# Reading an antibody interface with toxin RelG

The starting design is an antibody Fv that sits on a largely helical face of the toxin RelG, with its heavy chain supplying most of the contacts.

Target sequence: MNYTIAIKKQASKALANLSQDSYQKVRDGIRALADNPRPAGCLKLTGREGWRIRIGVYRVIYAIDDSAKKVIILDIGHRKDIYR

Starting design: VH: QVQLVQSGAEVKKPGASVKVSCKAFGYTFTDDDIHWVRQAPGQGLEWVGWIDPALDVTKYAQKFQGRVTMTRDTSISTAYMELSRLRSDDTAVYYCARLLYRRGYFSFDVWGQGTMVTVSS VL: DIQMTQSPSSVSASVGDRVTIACRASQDISKFLNWYQQRPGKAPQLLIYAASRLESGVPSRFSGSGSGTDFTLTINSLQPEDFATYYCQQSAEISRTFGGGTKLEIK

In silico complex, binder last:
């Protein structure tokens, strides 16, 4: 089952500012959402729309559109900062 | 065999734009990132920017910010670099290069043949 | 940005000589350093990655060493095909930077 991945501008900028090593790890985790948008360890957020997954010290906030088969990456940040 | 094939030489006037293509062969295009590097005549290598063709994420060197756009078309395994408001000091050979990841390390293992862009009045 | 300082800018040498080229990073880049060879009129070619690992097909007379900020490319027993320009490049950040290059010329 293949979802397409879209990256919102804020998330794209955050990705581009990672170190080469961190980018590789976060990118791999994002691409895996195309095969399974609800992997083990994902959480549906409370108080706002979307889902969250942890990749190392980073948290990725994303939305899932099952009818369009699309995952939308909304935000990426360091674990302690993403809840704001 | 892994190969990057670039579009042909371009001659442009100051103020114009140029769009250089880089077509990938022999690997899954979205698996590996593409970097763009230029070299003015008799000068060293200068990084222009990068694109992740899977996620469409880009970053540009600060001196090109606002003048360069990197895109791709995954259906034809092709990356593009467009440079606008050309000046004579943009005269250079423009290379695309594949970023290969091996055992925790990153390198440009395959380069395009280069595209000469000449900017003259 | 990580700045890469390469020295010397040029070297004159003879076939059979040993040549050493230095590259210094403005901050610790661990072993995230590559070396490229560029012959006149050609695209660069990868020579060494991860500071010391030879790319497939590169002759064993080439070697790389270093970690952190100071790196060295050594060519033992120069051959005619080795007369080219050599560039170091950091790969610690997505934004790449190259050394200024070392032109190796036949004496």
């Amino acid at each position: 089952m293949n979802y397409t991945i879209a990256i919102k501008k804020q998330a794209s900028k955050a990705l581009a500012n990672l170190s080469q090593d961190s980018y590789q790890k976060v990118r791999d985790g994002i691409r895996a959402l195309a095969d399974n948008p609800r992997p083990a360890g994902c959480l549906k957020l409370t108080g706002r729309e979307g889902w969250r997954i942890r990749i190392g010290v980073y948290r990725v906030i994303y939305a899932i559109d099952d009818s369009a088969k699309k995952v939308i990456i909304l935000d990426i940040g360091h674990r302690k900062d993403i809840y704001r | 065999q892994v190969q990057l094939v670039q579009s042909g030489a371009e001659v442009k006037k100051p103020g114009a734009s140029v769009k250089v293509s880089c077509k990938a062969f022999g690997y899954t295009f979205t698996d590996d990132d593409i970097h763009w590097v230029r070299q003015a005549p008799g000068q060293g290598l200068e990084w222009v920017g990068w694109i992740d063709p899977a996620l469409d994420v880009t970053k540009y060197a600060q001196k090109f910010q606002g003048r360069v756009t990197m895109t791709r078309d995954t259906s034809i395994s092709t990356a593009y670099m467009e440079l606008s408001r050309l000046r004579s000091d943009d005269t250079a050979v423009y290379y695309c290069a594949r970023l290969l990841y091996r055992r925790g390390y990153f390198s440009f293992d395959v380069w395009g043949q280069g595209t000469m862009v000449t900017v003259s009045s | 940005d990580i700045q890469m300082t390469q020295s010397p800018s040029s070297v004159s040498a003879s076939v059979g000589d040993r040549v050493t080229i230095a590259c210094r990073a403005s901050q610790d880049i661990s072993k995230f350093l590559n070396w490229y060879q560029q012959r006149p009129g050609k695209a660069p070619q990868l020579l060494i990655y991860a500071a010391s690992r030879l790319e497939s097909g590169v002759p064993s007379r080439f070697s790389g060493s270093g970690s952190g900020t100071d790196f060295t490319l050594t060519i033992n027993s120069l051959q005619p095909e080795d007369f080219a320009t050599y560039y170091c490049q950091q790969s610690a950040e997505i934004s790449r930077t190259f050394g200024g290059g070392t032109k190796l010329e036949i004496k």

Every structure here is a prediction, and every outcome is computed from those predictions rather than measured. Binder residues carry H: for the heavy chain or L: for the light chain, numbered sequentially along each; residues without a prefix belong to RelG.

In CDR-H1, H:Asp31 forms a salt bridge with Arg31, and H:Asp33 with Arg27. In CDR-H2, H:Asp52 engages Tyr23 and Arg27, H:Leu55 and H:Val57 cover hydrophobic side chains, and H:Lys59 reaches the backbone of Ala16. CDR-H3 rests against Gln20 and Gln24, while CDR-L3 hydrogen-bonds to Gln20. Each variant is made from the incumbent, the best design so far, and compared with it.

## Variant 1

Q: What does H:p.Asp33Thr do in CDR-H1?

A: It scores above the starting design and becomes the incumbent. The aspartate's salt bridge to Arg27 gives way to a glancing touch from threonine, and H:Asp52 now lies against that arginine. H:Trp50 and L:Ile94 lose their packing with Ala16, as does H:Leu55 with Ile5. Arg27 may need no further acidic partner while H:Asp52 is present.

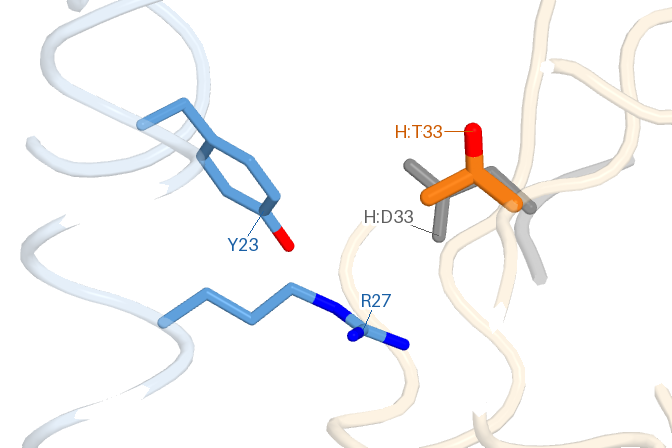
H:p.Asp33Thr beside Tyr23 and Arg27, with the old side chain gray, the new one orange and target residues blue. Here and below, any dashes link polar atoms that lie close in one sampled model; the text counts only contacts that most of the models share.

## Variant 2

Q: How does H:p.Asp52Leu fare in CDR-H2?

A: It is far inferior by the score. The aspartate hydrogen-bonds to Tyr23 and forms a salt bridge with Arg27; with leucine, the binder cannot be placed reliably. Leucine is similarly branched but nonpolar, which suggests that this site depends on the carboxylate's chemistry.

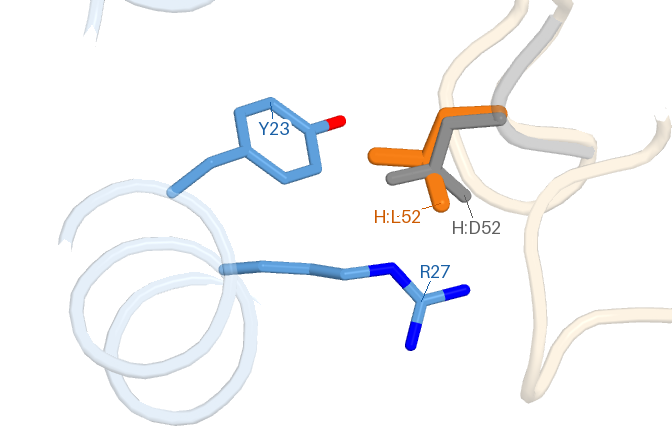
H:p.Asp52Leu, laid onto the incumbent's pose, with Tyr23 and Arg27.

## Variant 3

Q: What follows from L:p.Ala92His in CDR-L3?

A: The variant scores below the incumbent. Alanine and histidine alike only graze Gln20. The larger ring finds no new partner, but the contacts do not explain the decline.

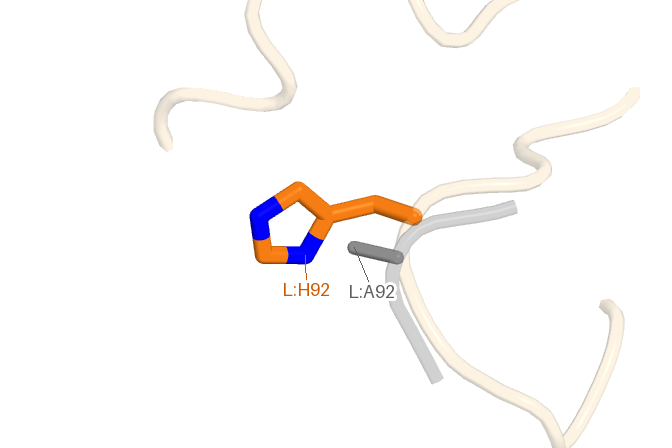
L:p.Ala92His, with no target residue close enough to draw.

## Variant 4

Q: How does H:p.Ile34Val + H:p.Ala54Glu + L:p.Ser91Thr compare?

A: It scores far below the incumbent. H:34 in CDR-H1 has no steady target contact either way, and H:54 in CDR-H2 rests against Arg31 as either alanine or glutamate, gaining no salt bridge. L:91 in CDR-L3 loses its faint touch on Gln20, and H:Phe106 loses its packing with Gln24. No single swap can be blamed.

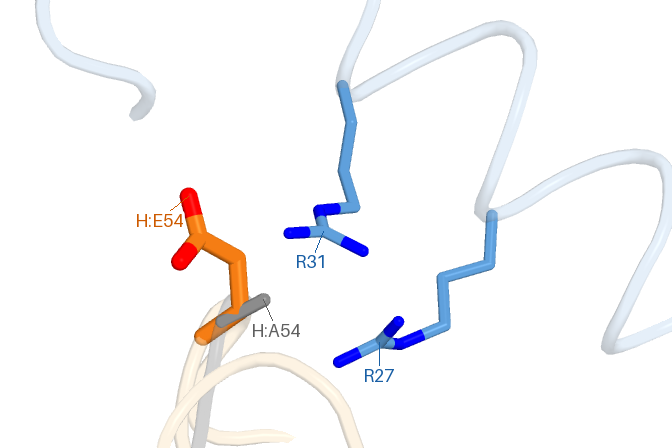
H:p.Ala54Glu beside Arg27 and Arg31.

## Variant 5

Q: Where does L:p.Ala92Tyr leave the design?

A: It is inferior by the score. Tyrosine, like alanine, merely brushes Gln20. Together with the histidine result, this suggests that a bulky ring suits this part of CDR-L3 poorly, though the contacts show no cause.

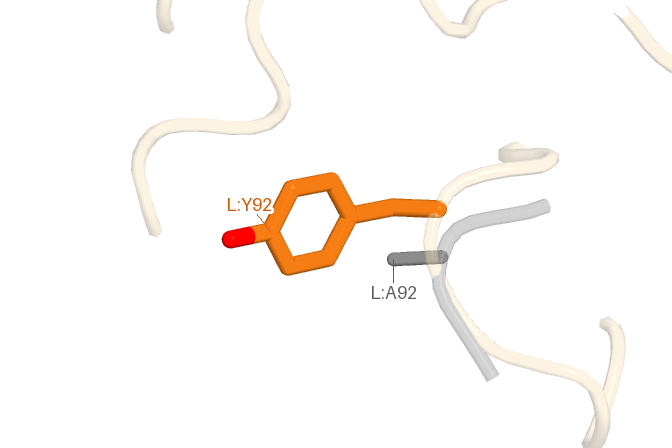
L:p.Ala92Tyr, with no target residue near enough to show.

## Variant 6

Q: What happens with H:p.Phe106Gln in CDR-H3?

A: It scores below the incumbent. Phenylalanine spreads across Gln20, Asp21 and Gln24, whereas glutamine keeps only Gln20. H:Tyr101 gains a hydrogen bond to Asp21, apparently too little to compensate. Even polar helix residues have methylene groups that a flat ring can cover.

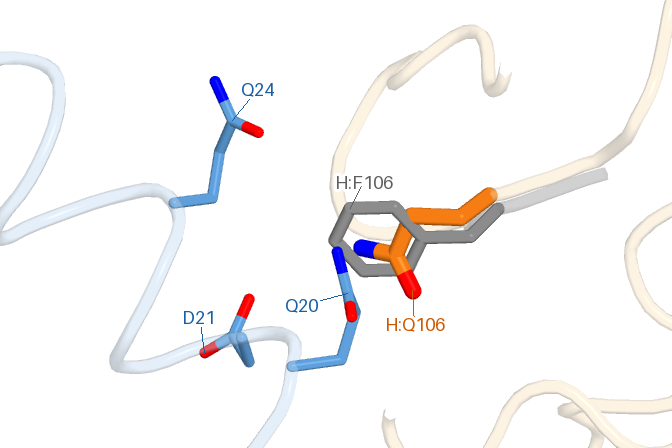
H:p.Phe106Gln with Gln20, Asp21 and Gln24.

## Variant 7

Q: How does CDR-H2 respond to H:p.Leu55Tyr?

A: The variant is far inferior by the score. Leucine nestles among Ile7, Arg27 and Ile30; tyrosine reaches Ile5 but gives up Ile30. Arg31 also loses its salt bridge with H:Asp31 and its packing with H:Ala54. The larger ring may push neighbouring binder residues out of position.

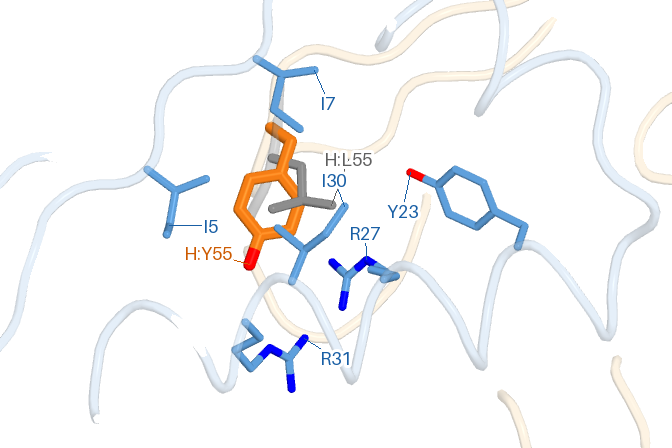
H:p.Leu55Tyr among Ile5, Ile7, Tyr23, Arg27, Ile30 and Arg31.

## Variant 8

Q: What is the effect of L:p.Glu93His in CDR-L3?

A: The design scores below the incumbent. Glutamate lightly touches Gln20, while histidine has no steady target contact. Elsewhere, H:Lys59 gains a hydrogen bond to Asn17. These small shifts leave the result unexplained.

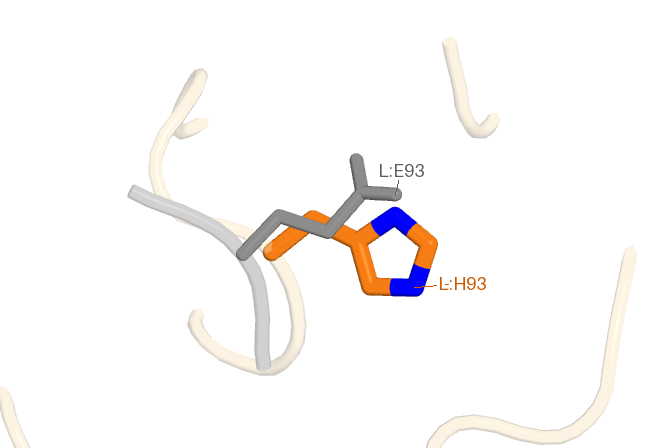
L:p.Glu93His, with no target residue within drawing distance.

## Variant 9

Q: What comes of H:p.Lys59Trp in CDR-H2?

A: It scores far below the incumbent. Lysine lies against Ala16 and hydrogen-bonds to its backbone, while the tryptophan variant has no dependable predicted placement. A rigid indole probably cannot reproduce the reach of a flexible chain ending in an amine.

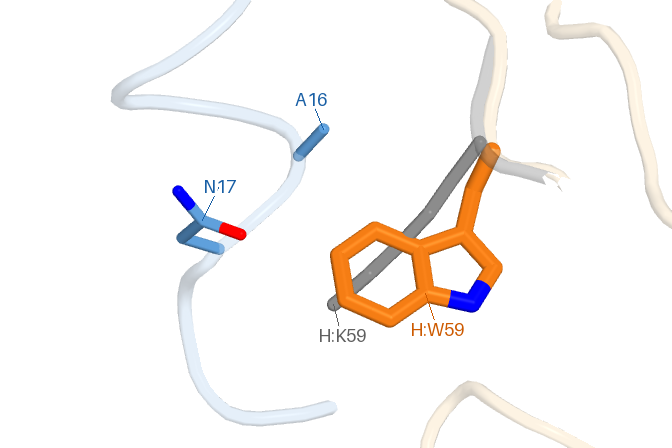
H:p.Lys59Trp beside Ala16 and Asn17.

## Variant 10

Q: How does H:p.Thr33Pro + H:p.Phe108Leu + L:p.Lys31Ser fare?

A: It is superior by the score, and all three swaps pass into the new incumbent. Proline skims Arg27 as threonine does. Neither H:108 in CDR-H3 nor L:31 in CDR-L1 steadily contacts RelG before or after, but L:Ile94 regains its packing with Ala16. The benefit may come through loop shape, which proline can restrict, though no swap is tested alone.

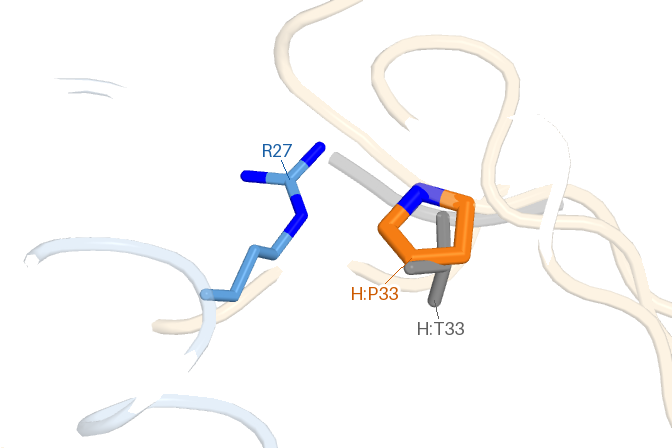
H:p.Thr33Pro beside Arg27.

## Variant 11

Q: What does H:p.Phe106Leu do in CDR-H3?

A: It is far inferior by the score. Leucine keeps contact with Gln20 but loses Asp21 and Gln24, just as glutamine does. Since both polar and nonpolar replacements fall short, the ring's breadth seems to matter more than hydrophobicity alone.

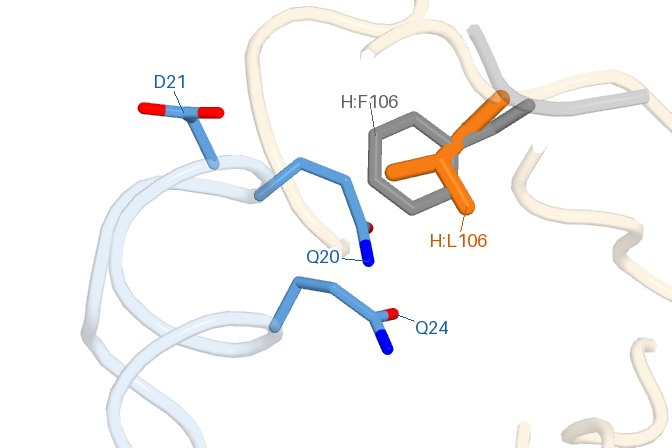
H:p.Phe106Leu with Gln20, Asp21 and Gln24.

## Variant 12

Q: Where does H:p.Val57Asp + L:p.Ser91Asp + L:p.Ala92Ile stand?

A: It scores far below the incumbent. Beforehand, H:Val57 covers Leu15 and Ala16, L:Ser91 grazes Gln20, and L:Ala92 makes a backbone-to-backbone hydrogen bond with Gln20. Afterwards, the arrangement of the complex is uncertain. A charge against the nonpolar Leu15 patch is a plausible cost, but either light-chain swap could contribute.

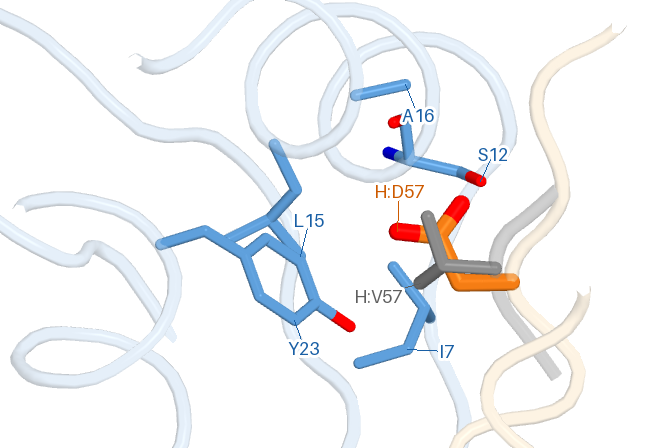
H:p.Val57Asp, laid onto the incumbent's pose, with Ile7, Ser12, Leu15, Ala16 and Tyr23.

## Variant 13

Q: How does H:p.Lys59Asp compare?

A: By the score, it is far inferior. The prediction no longer settles on a trustworthy pose. Aspartate is short and negatively charged, and it cannot donate lysine's hydrogen bond to the Ala16 backbone. Taken with tryptophan, it points to a need for a long, flexible donor.

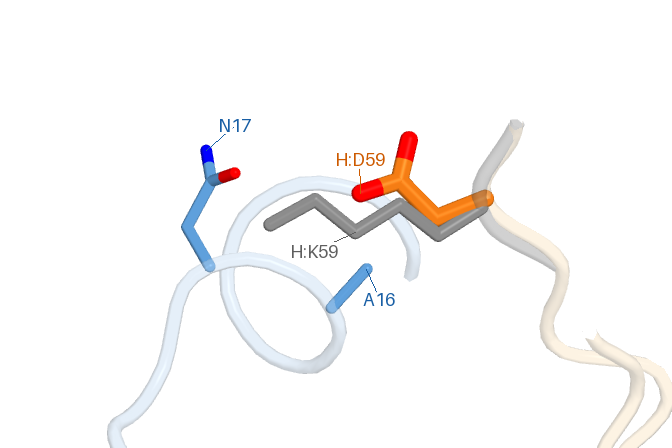
H:p.Lys59Asp beside Ala16 and Asn17.

## Variant 14

Q: What follows from H:p.Val57Ala + H:p.Leu99Ile + L:p.Ser91Thr?

A: The variant scores far below the incumbent, and its placement on RelG is unreliable. Alanine offers less surface than valine for covering Leu15 and Ala16. H:Leu99 in CDR-H3 and L:Ser91 only brush Gln20 in the incumbent, but their replacements branch nearer the backbone and could alter the loops. These possibilities cannot be separated here.

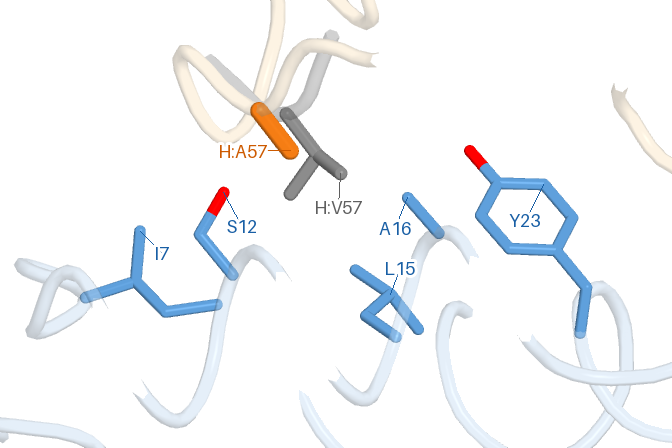
H:p.Val57Ala with Ile7, Ser12, Leu15, Ala16 and Tyr23.

## Variant 15

Q: What happens with H:p.Asp52Gln + L:p.Arg96Gln?

A: The pair is far inferior by the score. In the incumbent, H:Asp52 engages Tyr23 and Arg27, and L:Arg96 in CDR-L3 hydrogen-bonds to Gln20. With both charges removed, no convincing pose emerges. Losing the Arg27 salt bridge would fit the earlier leucine result at H:52, though the light-chain swap may also matter.

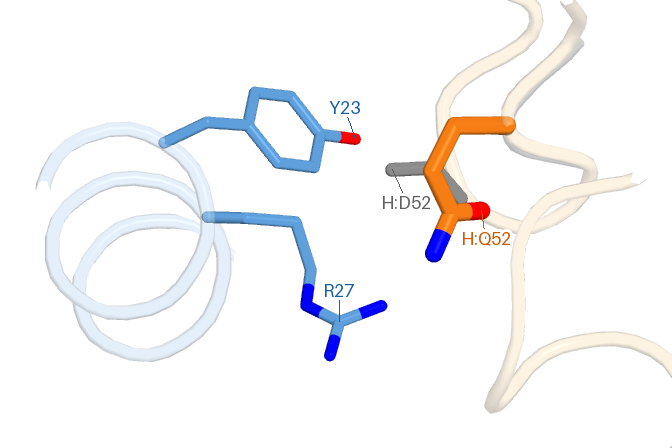
H:p.Asp52Gln beside Tyr23 and Arg27.

## Variant 16

Q: How does H:p.Thr30Gln + H:p.Trp50Tyr + H:p.Ala54Asp fare across CDR-H1 and CDR-H2?

A: It scores far below the incumbent. H:30 keeps its backbone hydrogen bond to Arg27. H:Tyr50 stays against Tyr23, adds a hydrogen bond to it and reaches Ala16, while H:Asp54 adds a salt bridge to Arg31. H:Val57 now meets Ile7, and new hydrogen bonds link H:Lys59 to Asn17 and the H:Gly104 backbone to Gln20.

However, H:Asp52 loses its packing with Tyr23, H:Lys59 its bond to the Ala16 backbone, and H:Phe106 its packing with Asp21. The lost contacts may be worth more than the new ones, although the responsible swap is unknown.

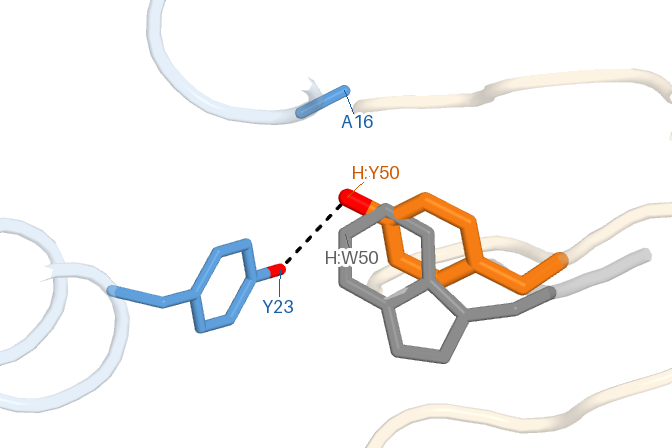
H:p.Trp50Tyr beside Ala16 and Tyr23.

## Variant 17

Q: What is the effect of L:p.Glu93Gln + L:p.Arg96Lys in CDR-L3?

A: The pair scores above the incumbent, and both swaps are carried forward. L:93 still only grazes Gln20, and lysine preserves arginine's hydrogen bond to that residue. Removing a negative charge or slimming the donor might help, but the unchanged contacts do not reveal why.

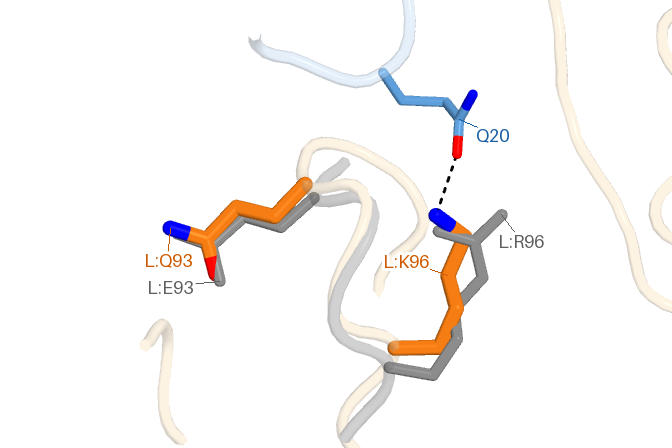
L:p.Glu93Gln + L:p.Arg96Lys beside Gln20.

## Variant 18

Q: What comes of L:p.Gln93Ser + L:p.Ile94Asp in the same loop?

A: The variant is far inferior by the score. Isoleucine fits against Ala16, Gln20 and Tyr23, whereas aspartate only skims Ala16 and Gln20. L:93 remains marginal. The L:Ala92 backbone bond to Gln20 disappears, as does H:Phe106's packing with Gln24.

New hydrogen bonds join H:Thr30 to Arg31 and the L:Ser91 backbone to Gln20, and H:Trp50 meets Ala16 again. Losing isoleucine's nonpolar bulk probably outweighs these gains, though that swap is not isolated.

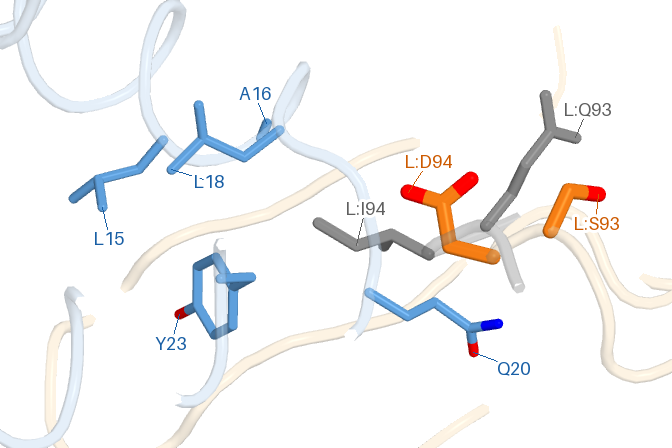
L:p.Gln93Ser + L:p.Ile94Asp with Leu15, Ala16, Leu18, Gln20 and Tyr23.

## The resulting design

Variant 17 is the overall best and scores far above the start. It differs from the starting design by H:p.Asp33Pro + H:p.Phe108Leu + L:p.Lys31Ser + L:p.Glu93Gln + L:p.Arg96Lys, and its interface is predicted with confidence.

Final design: VH: QVQLVQSGAEVKKPGASVKVSCKAFGYTFTDDPIHWVRQAPGQGLEWVGWIDPALDVTKYAQKFQGRVTMTRDTSISTAYMELSRLRSDDTAVYYCARLLYRRGYFSLDVWGQGTMVTVSS VL: DIQMTQSPSSVSASVGDRVTIACRASQDISSFLNWYQQRPGKAPQLLIYAASRLESGVPSRFSGSGSGTDFTLTINSLQPEDFATYYCQQSAQISKTFGGGTKLEIK

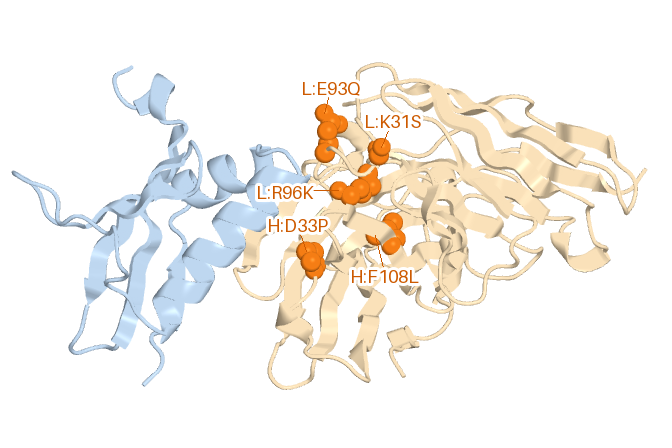
The whole final complex, with RelG pale blue, the binder pale orange and side chains that differ from the start as orange spheres.

## What RelG wants from a binder

The predictions favor an interface carried by CDR-H2, with support from CDR-H3. Single swaps argue for aspartate at H:52 against Tyr23 and Arg27, a leucine-sized side chain at H:55 against Ile7 and Ile30, lysine at H:59 for the Ala16 backbone, and an aromatic ring at H:106 across Gln20, Asp21 and Gln24.

Combined swaps suggest, less firmly, branched nonpolar residues at H:57 and L:94, small alanine at H:54, and a positively charged hydrogen-bond donor at L:96 for Gln20. The best design also retains the salt bridge from H:Asp31 to Arg31.

The favored changes lie mostly at the margins, including a neutral residue at H:33, and leave the central contacts intact. The predictions discourage bulky rings at H:55, H:59 and L:92, histidine at L:93, and probably acids facing the Leu15 and Ala16 patch. They also give no reason to pursue extra hydrogen bonds or salt bridges at the expense of the existing fit.